Designing a nanobody against a Paenibacillus OB domain

The target is a transport-associated OB type 2 domain-containing protein from Paenibacillus.

Target sequence: MKIKLLELRFLKQNKVNVTFSSDLGIGFGYWNSSNHVKEGMEVEVELDIPGTLCFGKDIVESMDEEPKLYISMDKVNLIGRVEQIEYDNIIAVRLGHSILLIEVDDPSMFEAGRWIKIQTNELQITDFMF

Starting nanobody, numbered sequentially along the chain: QVQLVESGGGSVQAGGSLRLSCAASGTTFHIMSMGWFRQAPGKEREGVAALLVYEPIAYYADSVKGRFTVSLDNAKNTVYLQMNSLKPEDTALYYCAARYRLLGPSSENPIKIYWGQGTQVTVSA

Predicted complex (target, then binder):
Amino acid sequence: MKIKLLELRFLKQNKVNVTFSSDLGIGFGYWNSSNHVKEGMEVEVELDIPGTLCFGKDIVESMDEEPKLYISMDKVNLIGRVEQIEYDNIIAVRLGHSILLIEVDDPSMFEAGRWIKIQTNELQITDFMF
Amino acid sequence: QVQLVESGGGSVQAGGSLRLSCAASGTTFHIMSMGWFRQAPGKEREGVAALLVYEPIAYYADSVKGRFTVSLDNAKNTVYLQMNSLKPEDTALYYCAARYRLLGPSSENPIKIYWGQGTQVTVSA
């Protein structure tokens, strides 16, 4: 996914949080690459959400059937389509041209082709070319 | 844990070709991406090519687009880098990297990156 860094927040313990724009909208998350970052930088990244996510808590069915990224209530909202239900409770979610892998507690709550909305404040961002 | 074994490096003349391979082995994990990085003497390590396991599109540095091709054999957990039309500036130590998603209820970053030891590619004028 190609993003543009809009704002950087340098946190304790050398953590960096960024606000970014993309073709899907605006999000924020933790920067997990060692490369030097600055506002206005355009970069190709992979997104990830740590932990085990629960349908009905972290994830709901979406009535909106297009990929979106937006901030609401101090959380990132990601709308995507379930592309594949993997083994080990992993779901592959299609976000435009990109895939997000999530771990879920109950994969039986999901079906390939369904649109879902995921909410998180722990989005992880990696420049996989660094 | 995870081990990455690179092979296929060597010396070639400018305009030549090489094929690198990197096999991943180890314990249970979900591979998110595999890719190739390179580091020339006195320079920062840079990403060369990457393939995300669930994406139909490979990603390339601008300097190698059209000359290099990355591919993945999921059955063998092996990534390949076909390097064509090699130039002296492609001379570097080439590293395989694999990004893995660890499973579990932890709220910490579940992504672990494993690096190979590197394979030397030398392109003479």

All structures and outcomes here are computed, and none comes from a binding measurement.

Binder Y59, in CDR2, rests against target E44 and F128. What does Y59W do to the starting design?

Prediction: The mutant is disfavored by the calculation. It cannot be placed reliably on the target, so its contacts are unknown. The larger ring system may not fit where tyrosine sits.

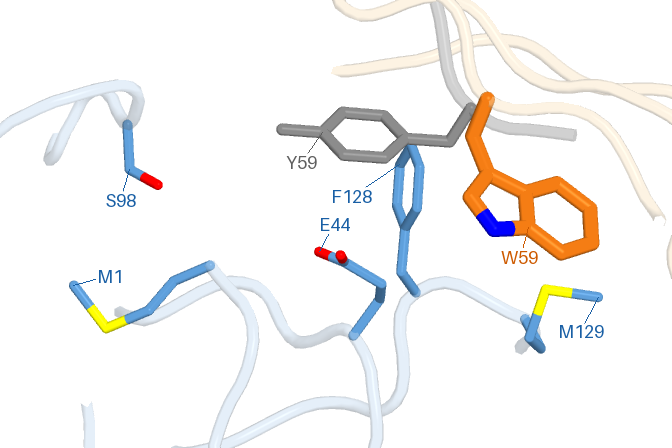
Y59W near target E44 and F128, with the old side chain gray, the new one orange and target residues blue. Dashes in these pictures mark polar contacts in a single prediction; the discussion ignores those that don't recur across predictions.

Binder R101, in CDR3, forms salt bridges with target D48 and E103 and hydrogen bonds to the backbone of I49 and G51. How does R101L fare?

Prediction: The modelled interaction gets much weaker, and no dependable binding geometry emerges. Leucine has neither a charge nor side-chain hydrogen-bond donors, which probably leaves this acidic patch without a partner.

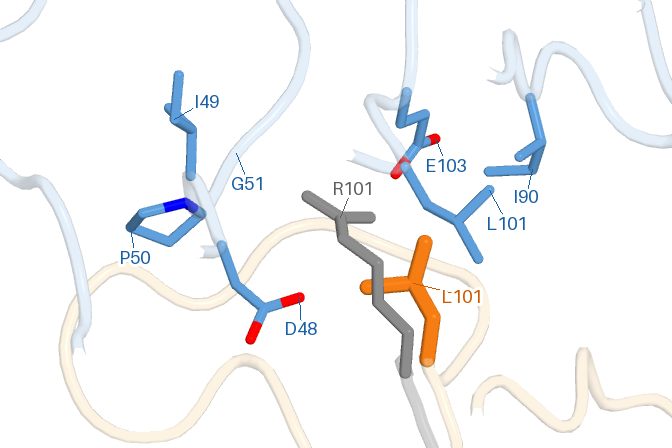
R101L beside target D48, I49, G51 and E103.

Binder L52, in CDR2, lies against target F128. What follows from L52H?

Prediction: The calculation shows essentially no change. Histidine keeps the F128 contact and hydrogen bonds to target E44 and E46. However, binder G47 loses its backbone hydrogen bond to target M129, and binder E55 comes close to the like charge of target E44. Gains and losses may cancel, and leucine stays.

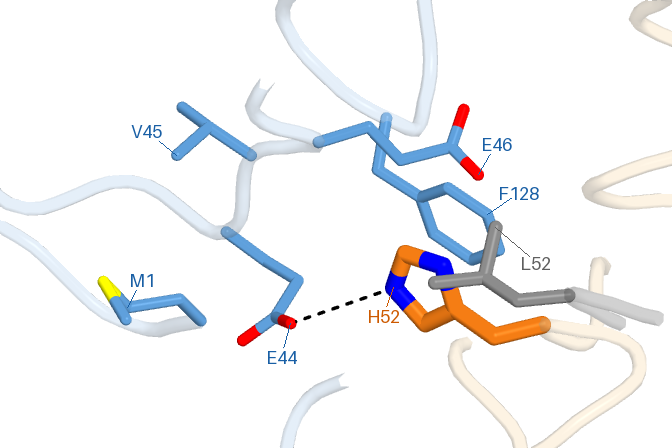
L52H with target E44, E46 and F128.

Binder P110, in CDR3, sits against target P50. What is the effect of P110I?

Prediction: This edit is computed to be unfavorable, and the mutant's position on the target is uncertain. Proline restricts the backbone, so its replacement may loosen a useful loop shape, though no contacts are available to confirm this.

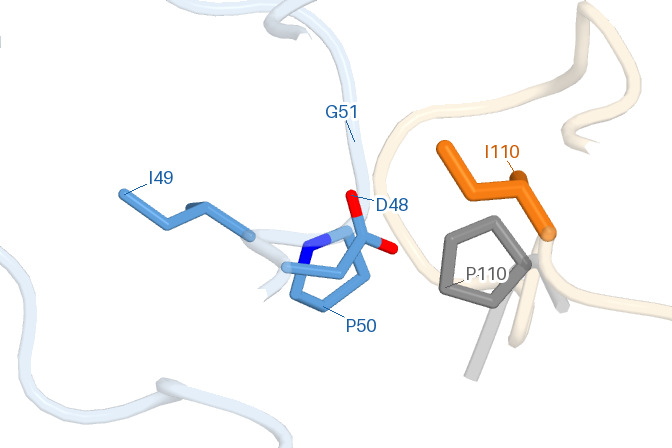
P110I near target P50 and G51.

Binder I113, in CDR3, has no consistent contact with the target. Does I113D matter?

Prediction: The modelled interaction gets stronger, and I113D joins the running best. The aspartate only grazes target M129. Elsewhere, binder A50 trades target F128 for F130, binder R99 reaches target M129, and binder R101 reaches target L101, while some other contacts disappear. The effect may be indirect, as the aspartate's own contact does not explain it.

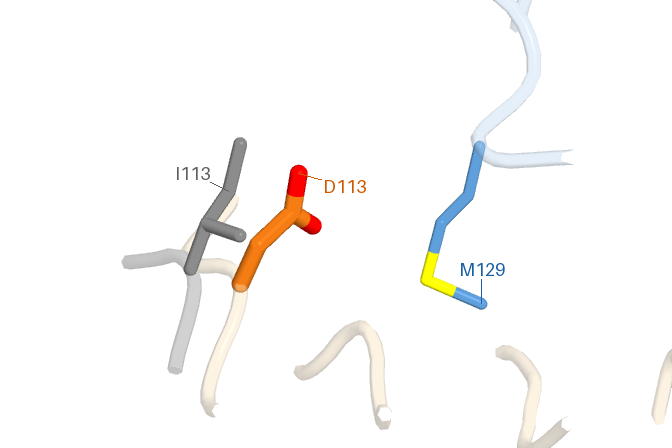
I113D next to target M129.

In the running best, binder S33 of CDR1 only brushes target E46 and M129. What happens with S33L?

Prediction: The calculation strongly disfavors it. Leucine reaches target F128, but binder H30, R99 and R101 lose contact with target E86, M129 and I90, respectively. A nonpolar group may be a poor substitute for a small hydroxyl beside the charged E46.

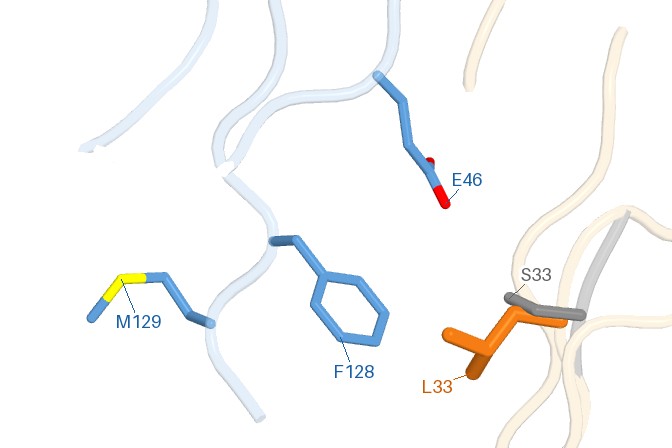
S33L among target E46, F128 and M129.

Binder H30, in CDR1, touches target E86 and I90. How does H30F compare?

Prediction: The modelled interaction gets weaker. Phenylalanine keeps those neighbors and adds target Y87 and D88, while binder R101 loses target I90. Wider contact does not help here, perhaps because a wholly nonpolar ring suits the nearby carboxylates less well than histidine.

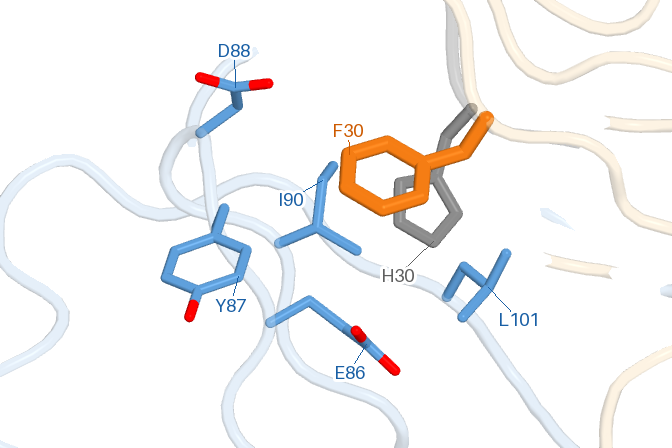
H30F with target E86, Y87, D88 and I90.

Binder S33 still lies at the edge of contact with target E46 and M129. What about the branched side chain of S33I?

Prediction: The edit is computed to be highly unfavorable, and the model settles on no trustworthy arrangement. Like leucine, isoleucine removes the hydroxyl and adds nonpolar bulk, and either change could be responsible.

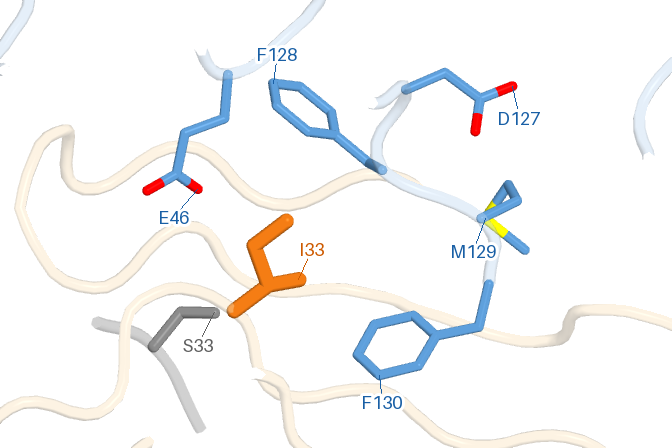
S33I near target E46, F128 and M129.

Binder L52 has target F128 as its partner. What does L52R do?

Prediction: The mutant is favored by the calculation, making L52R/I113D the running best. Arginine retains F128, forms salt bridges with target E44 and E46, and hydrogen bonds to the backbone of V45. Binder F29 also gains a hydrogen bond from its backbone to target Y87. Arginine probably suits the site because its long stem can cover the aromatic ring while its tip pairs with the glutamates, offering a full charge that histidine usually lacks.

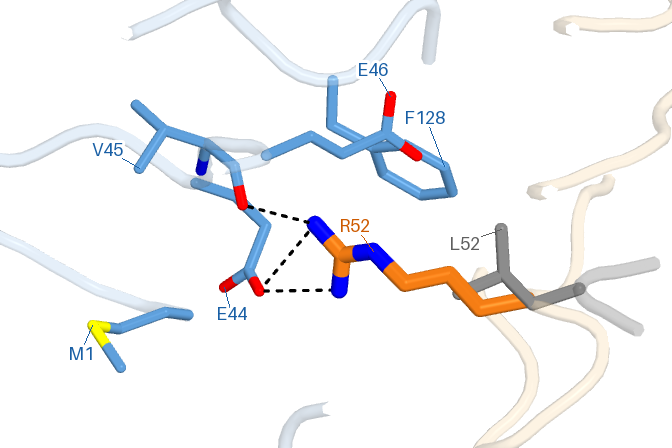
L52R with target E44, V45, E46 and F128.

Binder I111, in CDR3, leans on target D48. What is the result of I111P?

Prediction: The edit is computed to be favorable and is carried forward, giving L52R/I111P/I113D. Proline touches the same D48. Binder R52 fits more closely against target E46, and binder Y54 gains target Q84 and A92, although binder F29 and H30 lose contact with target Y87. A second proline beside binder P110 may stiffen CDR3 in a helpful shape, but the local contacts do not establish a cause.

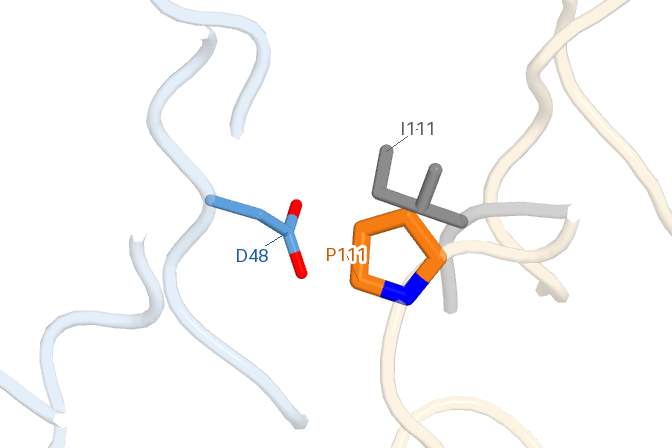
I111P beside target D48.

Binder Y54, in CDR2, nestles among target Q84, E86, A92, I99 and L101. Its side chain hydrogen bonds to E86, and its backbone to target R94. What does Y54F change?

Prediction: The modelled interaction stays about the same, and tyrosine is retained. Phenylalanine keeps the ring contacts and the backbone bond, while binder H30 and N74 take over hydrogen bonding to target E86. The hydroxyl appears dispensable, at least when other groups can replace it.

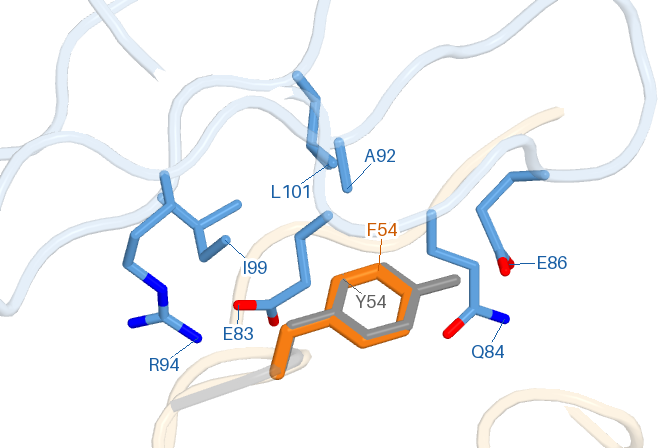
Y54F among target Q84, E86, A92, R94, I99 and L101.

Binder V53, in CDR2, rests on target L101. How does V53D perform?

Prediction: It is disfavored by the calculation. Aspartate makes only glancing contact with target I99 and L101, and binder E55 loses its hydrogen bond to the backbone of target I99. A carboxylate is probably costly against these hydrophobic side chains, even though binder H30 gains a hydrogen bond to target D88.

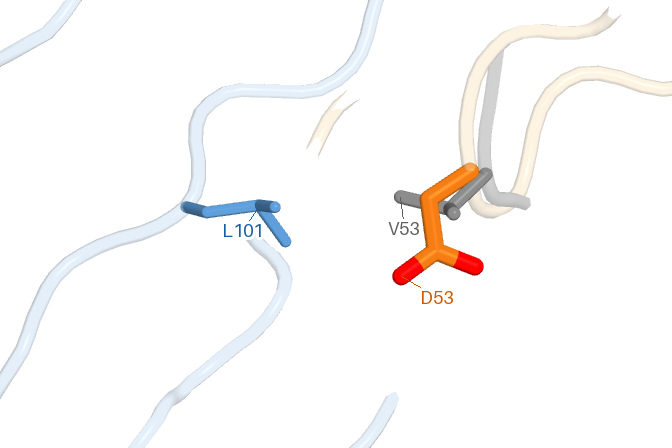
V53D next to target L101.

In the present running best, binder S33 hydrogen bonds to target E46. What does S33L do in this setting?

Prediction: The modelled interaction becomes far weaker, with no reliable placement of the binder. Leucine cannot supply that hydrogen bond, and the edits adopted since it was first tried do not rescue it.

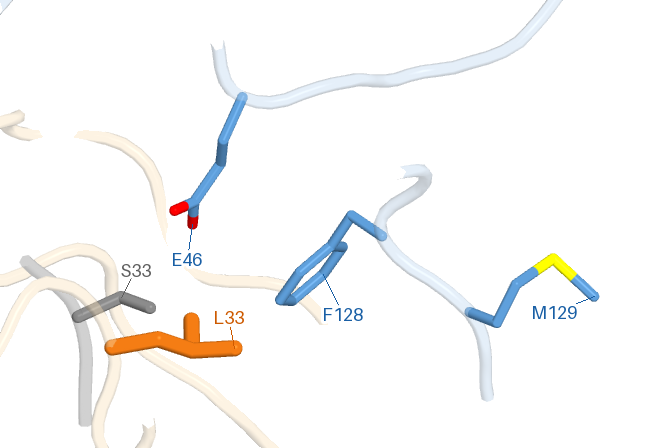
S33L near target E46, F128 and M129.

Binder N109, in CDR3, makes no lasting target contact. What comes of N109P?

Prediction: The calculation is about neutral, so asparagine stays. Proline meets target P50 and Q124, and binder R101 gains a hydrogen bond to the backbone of target G51. Binder S107 loses its own backbone bond to that glycine. The loop seems to exchange one set of contacts for another of similar worth.

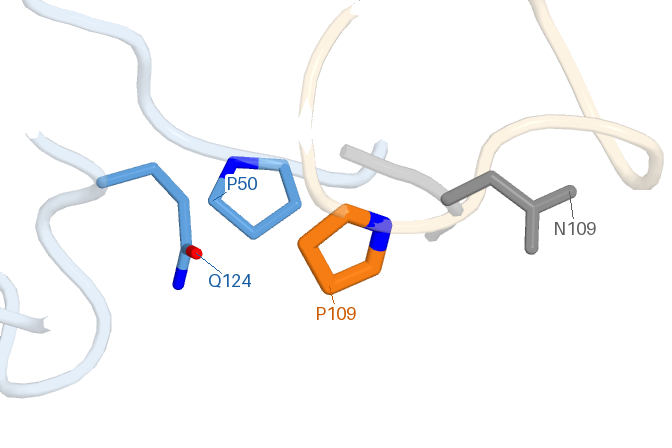
N109P with target P50 and Q124.

The hydroxyl of binder S33 remains paired with target E46. What is the effect of the smaller side chain in S33A?

Prediction: This mutant is strongly disfavored by the calculation. Alanine touches target M129, but the hydrogen bond to E46 is gone. Since alanine adds no bulk, crowding cannot account for all the results at this position. The missing hydroxyl, common to alanine, leucine and isoleucine, is the likelier explanation.

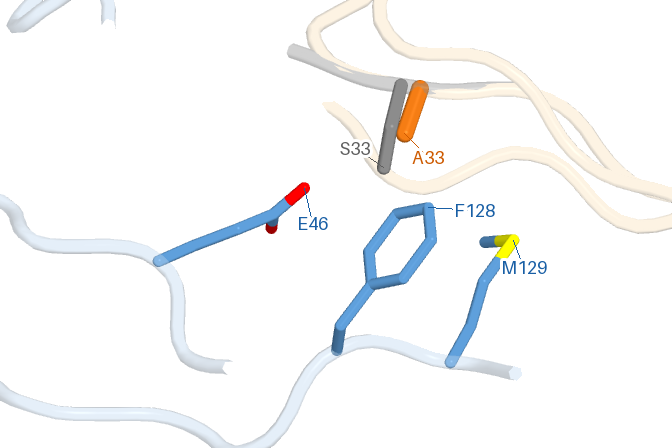
S33A among target E46, F128 and M129.

Binder R99, in CDR3, forms a salt bridge with target E46, lies against T126 and hydrogen bonds to the backbone of D127. How does R99T fare?

Prediction: The edit is computed to be very unfavorable. Threonine loses these interactions and scarcely reaches target M129. Binder L102 picks up target D48, but binder Y54 loses target Q84 and A92. A short, neutral side chain apparently cannot replace arginine's reach and charge.

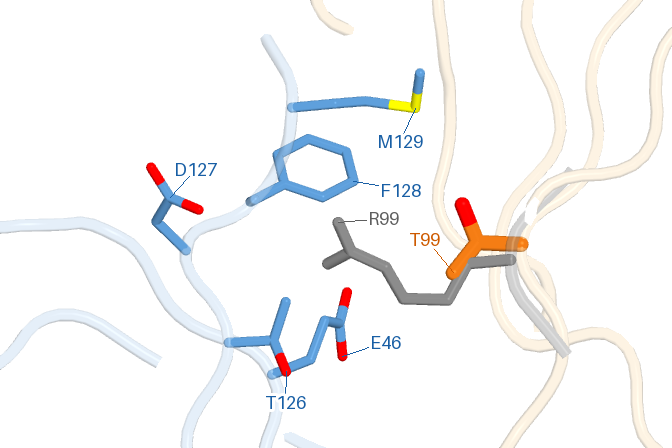
R99T near target E46, T126, D127 and M129.

Binder R101 now bridges target D48 and E103 and hydrogen bonds to the backbone of I49. What does R101L do to the running best?

Prediction: The modelled interaction again gets much weaker. This time the leucine can be located, against target I90 and L101, with the salt bridges and hydrogen bond gone. Binder R52 and Y54 also lose some contacts. Hydrophobic contact seems a poor exchange for pairing with the acidic residues.

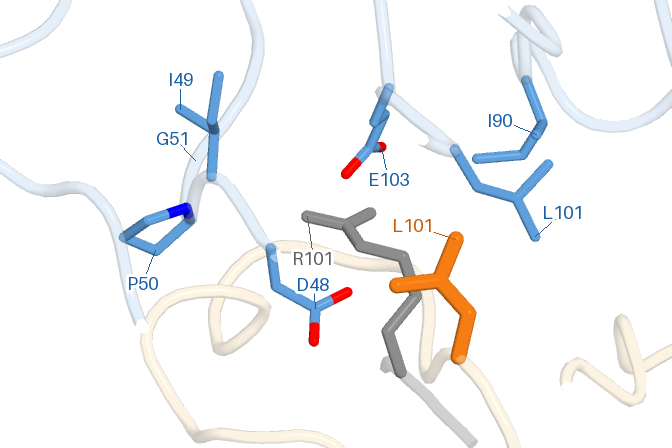
R101L with target D48, I49, I90, L101 and E103.

Binder R52 pairs with target E44 and E46, hydrogen bonds to the backbone of V45 and covers F128. What follows from R52D?

Prediction: The calculation disfavors it heavily and yields no credible binding arrangement. Aspartate would probably repel the glutamates. That fits the series at this position, in which positive arginine does best, leucine and histidine are comparable, and negative aspartate does worst.

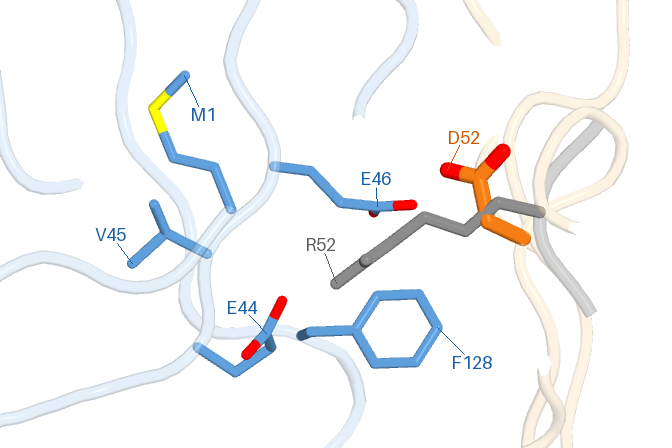
R52D beside target E44, V45, E46 and F128.

The best design overall is L52R/I111P/I113D. Its predicted interaction is far stronger than that of the starting nanobody, and its interface is modelled with confidence.

Final sequence: QVQLVESGGGSVQAGGSLRLSCAASGTTFHIMSMGWFRQAPGKEREGVAALRVYEPIAYYADSVKGRFTVSLDNAKNTVYLQMNSLKPEDTALYYCAARYRLLGPSSENPPKDYWGQGTQVTVSA

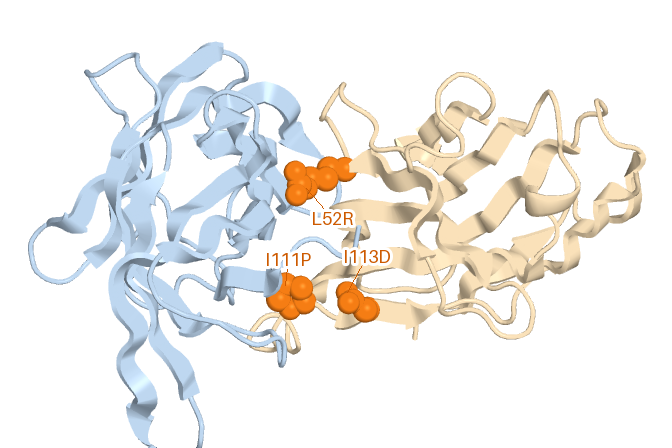
The final complex, with the target pale blue, the binder pale orange and the side chains that differ from the start as orange spheres.

Above all, the predictions favor positive charge facing this target's acidic residues. Arginines at binder positions 52, 99 and 101 pair with target E44 and E46, with E46, and with D48 and E103, respectively, and each also hydrogen bonds to the target backbone. At binder position 33, serine is preferred to every nonpolar replacement tried, probably because its hydroxyl serves target E46.

The hydrophobic patch around target A92, I99 and L101 is predicted to suit a nonpolar side chain at binder position 53 and an aromatic ring, tyrosine or phenylalanine, at 54. In CDR3, the calculations favor prolines at binder positions 110 and 111 and aspartate at 113, possibly through effects on loop shape.

The predictions argue against removing any of these arginines, placing an acid at binder position 52 or 53, or giving up the hydroxyl at 33. They also prefer binder H30 and Y59 to the larger aromatic residues tried there. Touching more of the target is not enough in these models when the side chain's chemistry does not match its neighbors.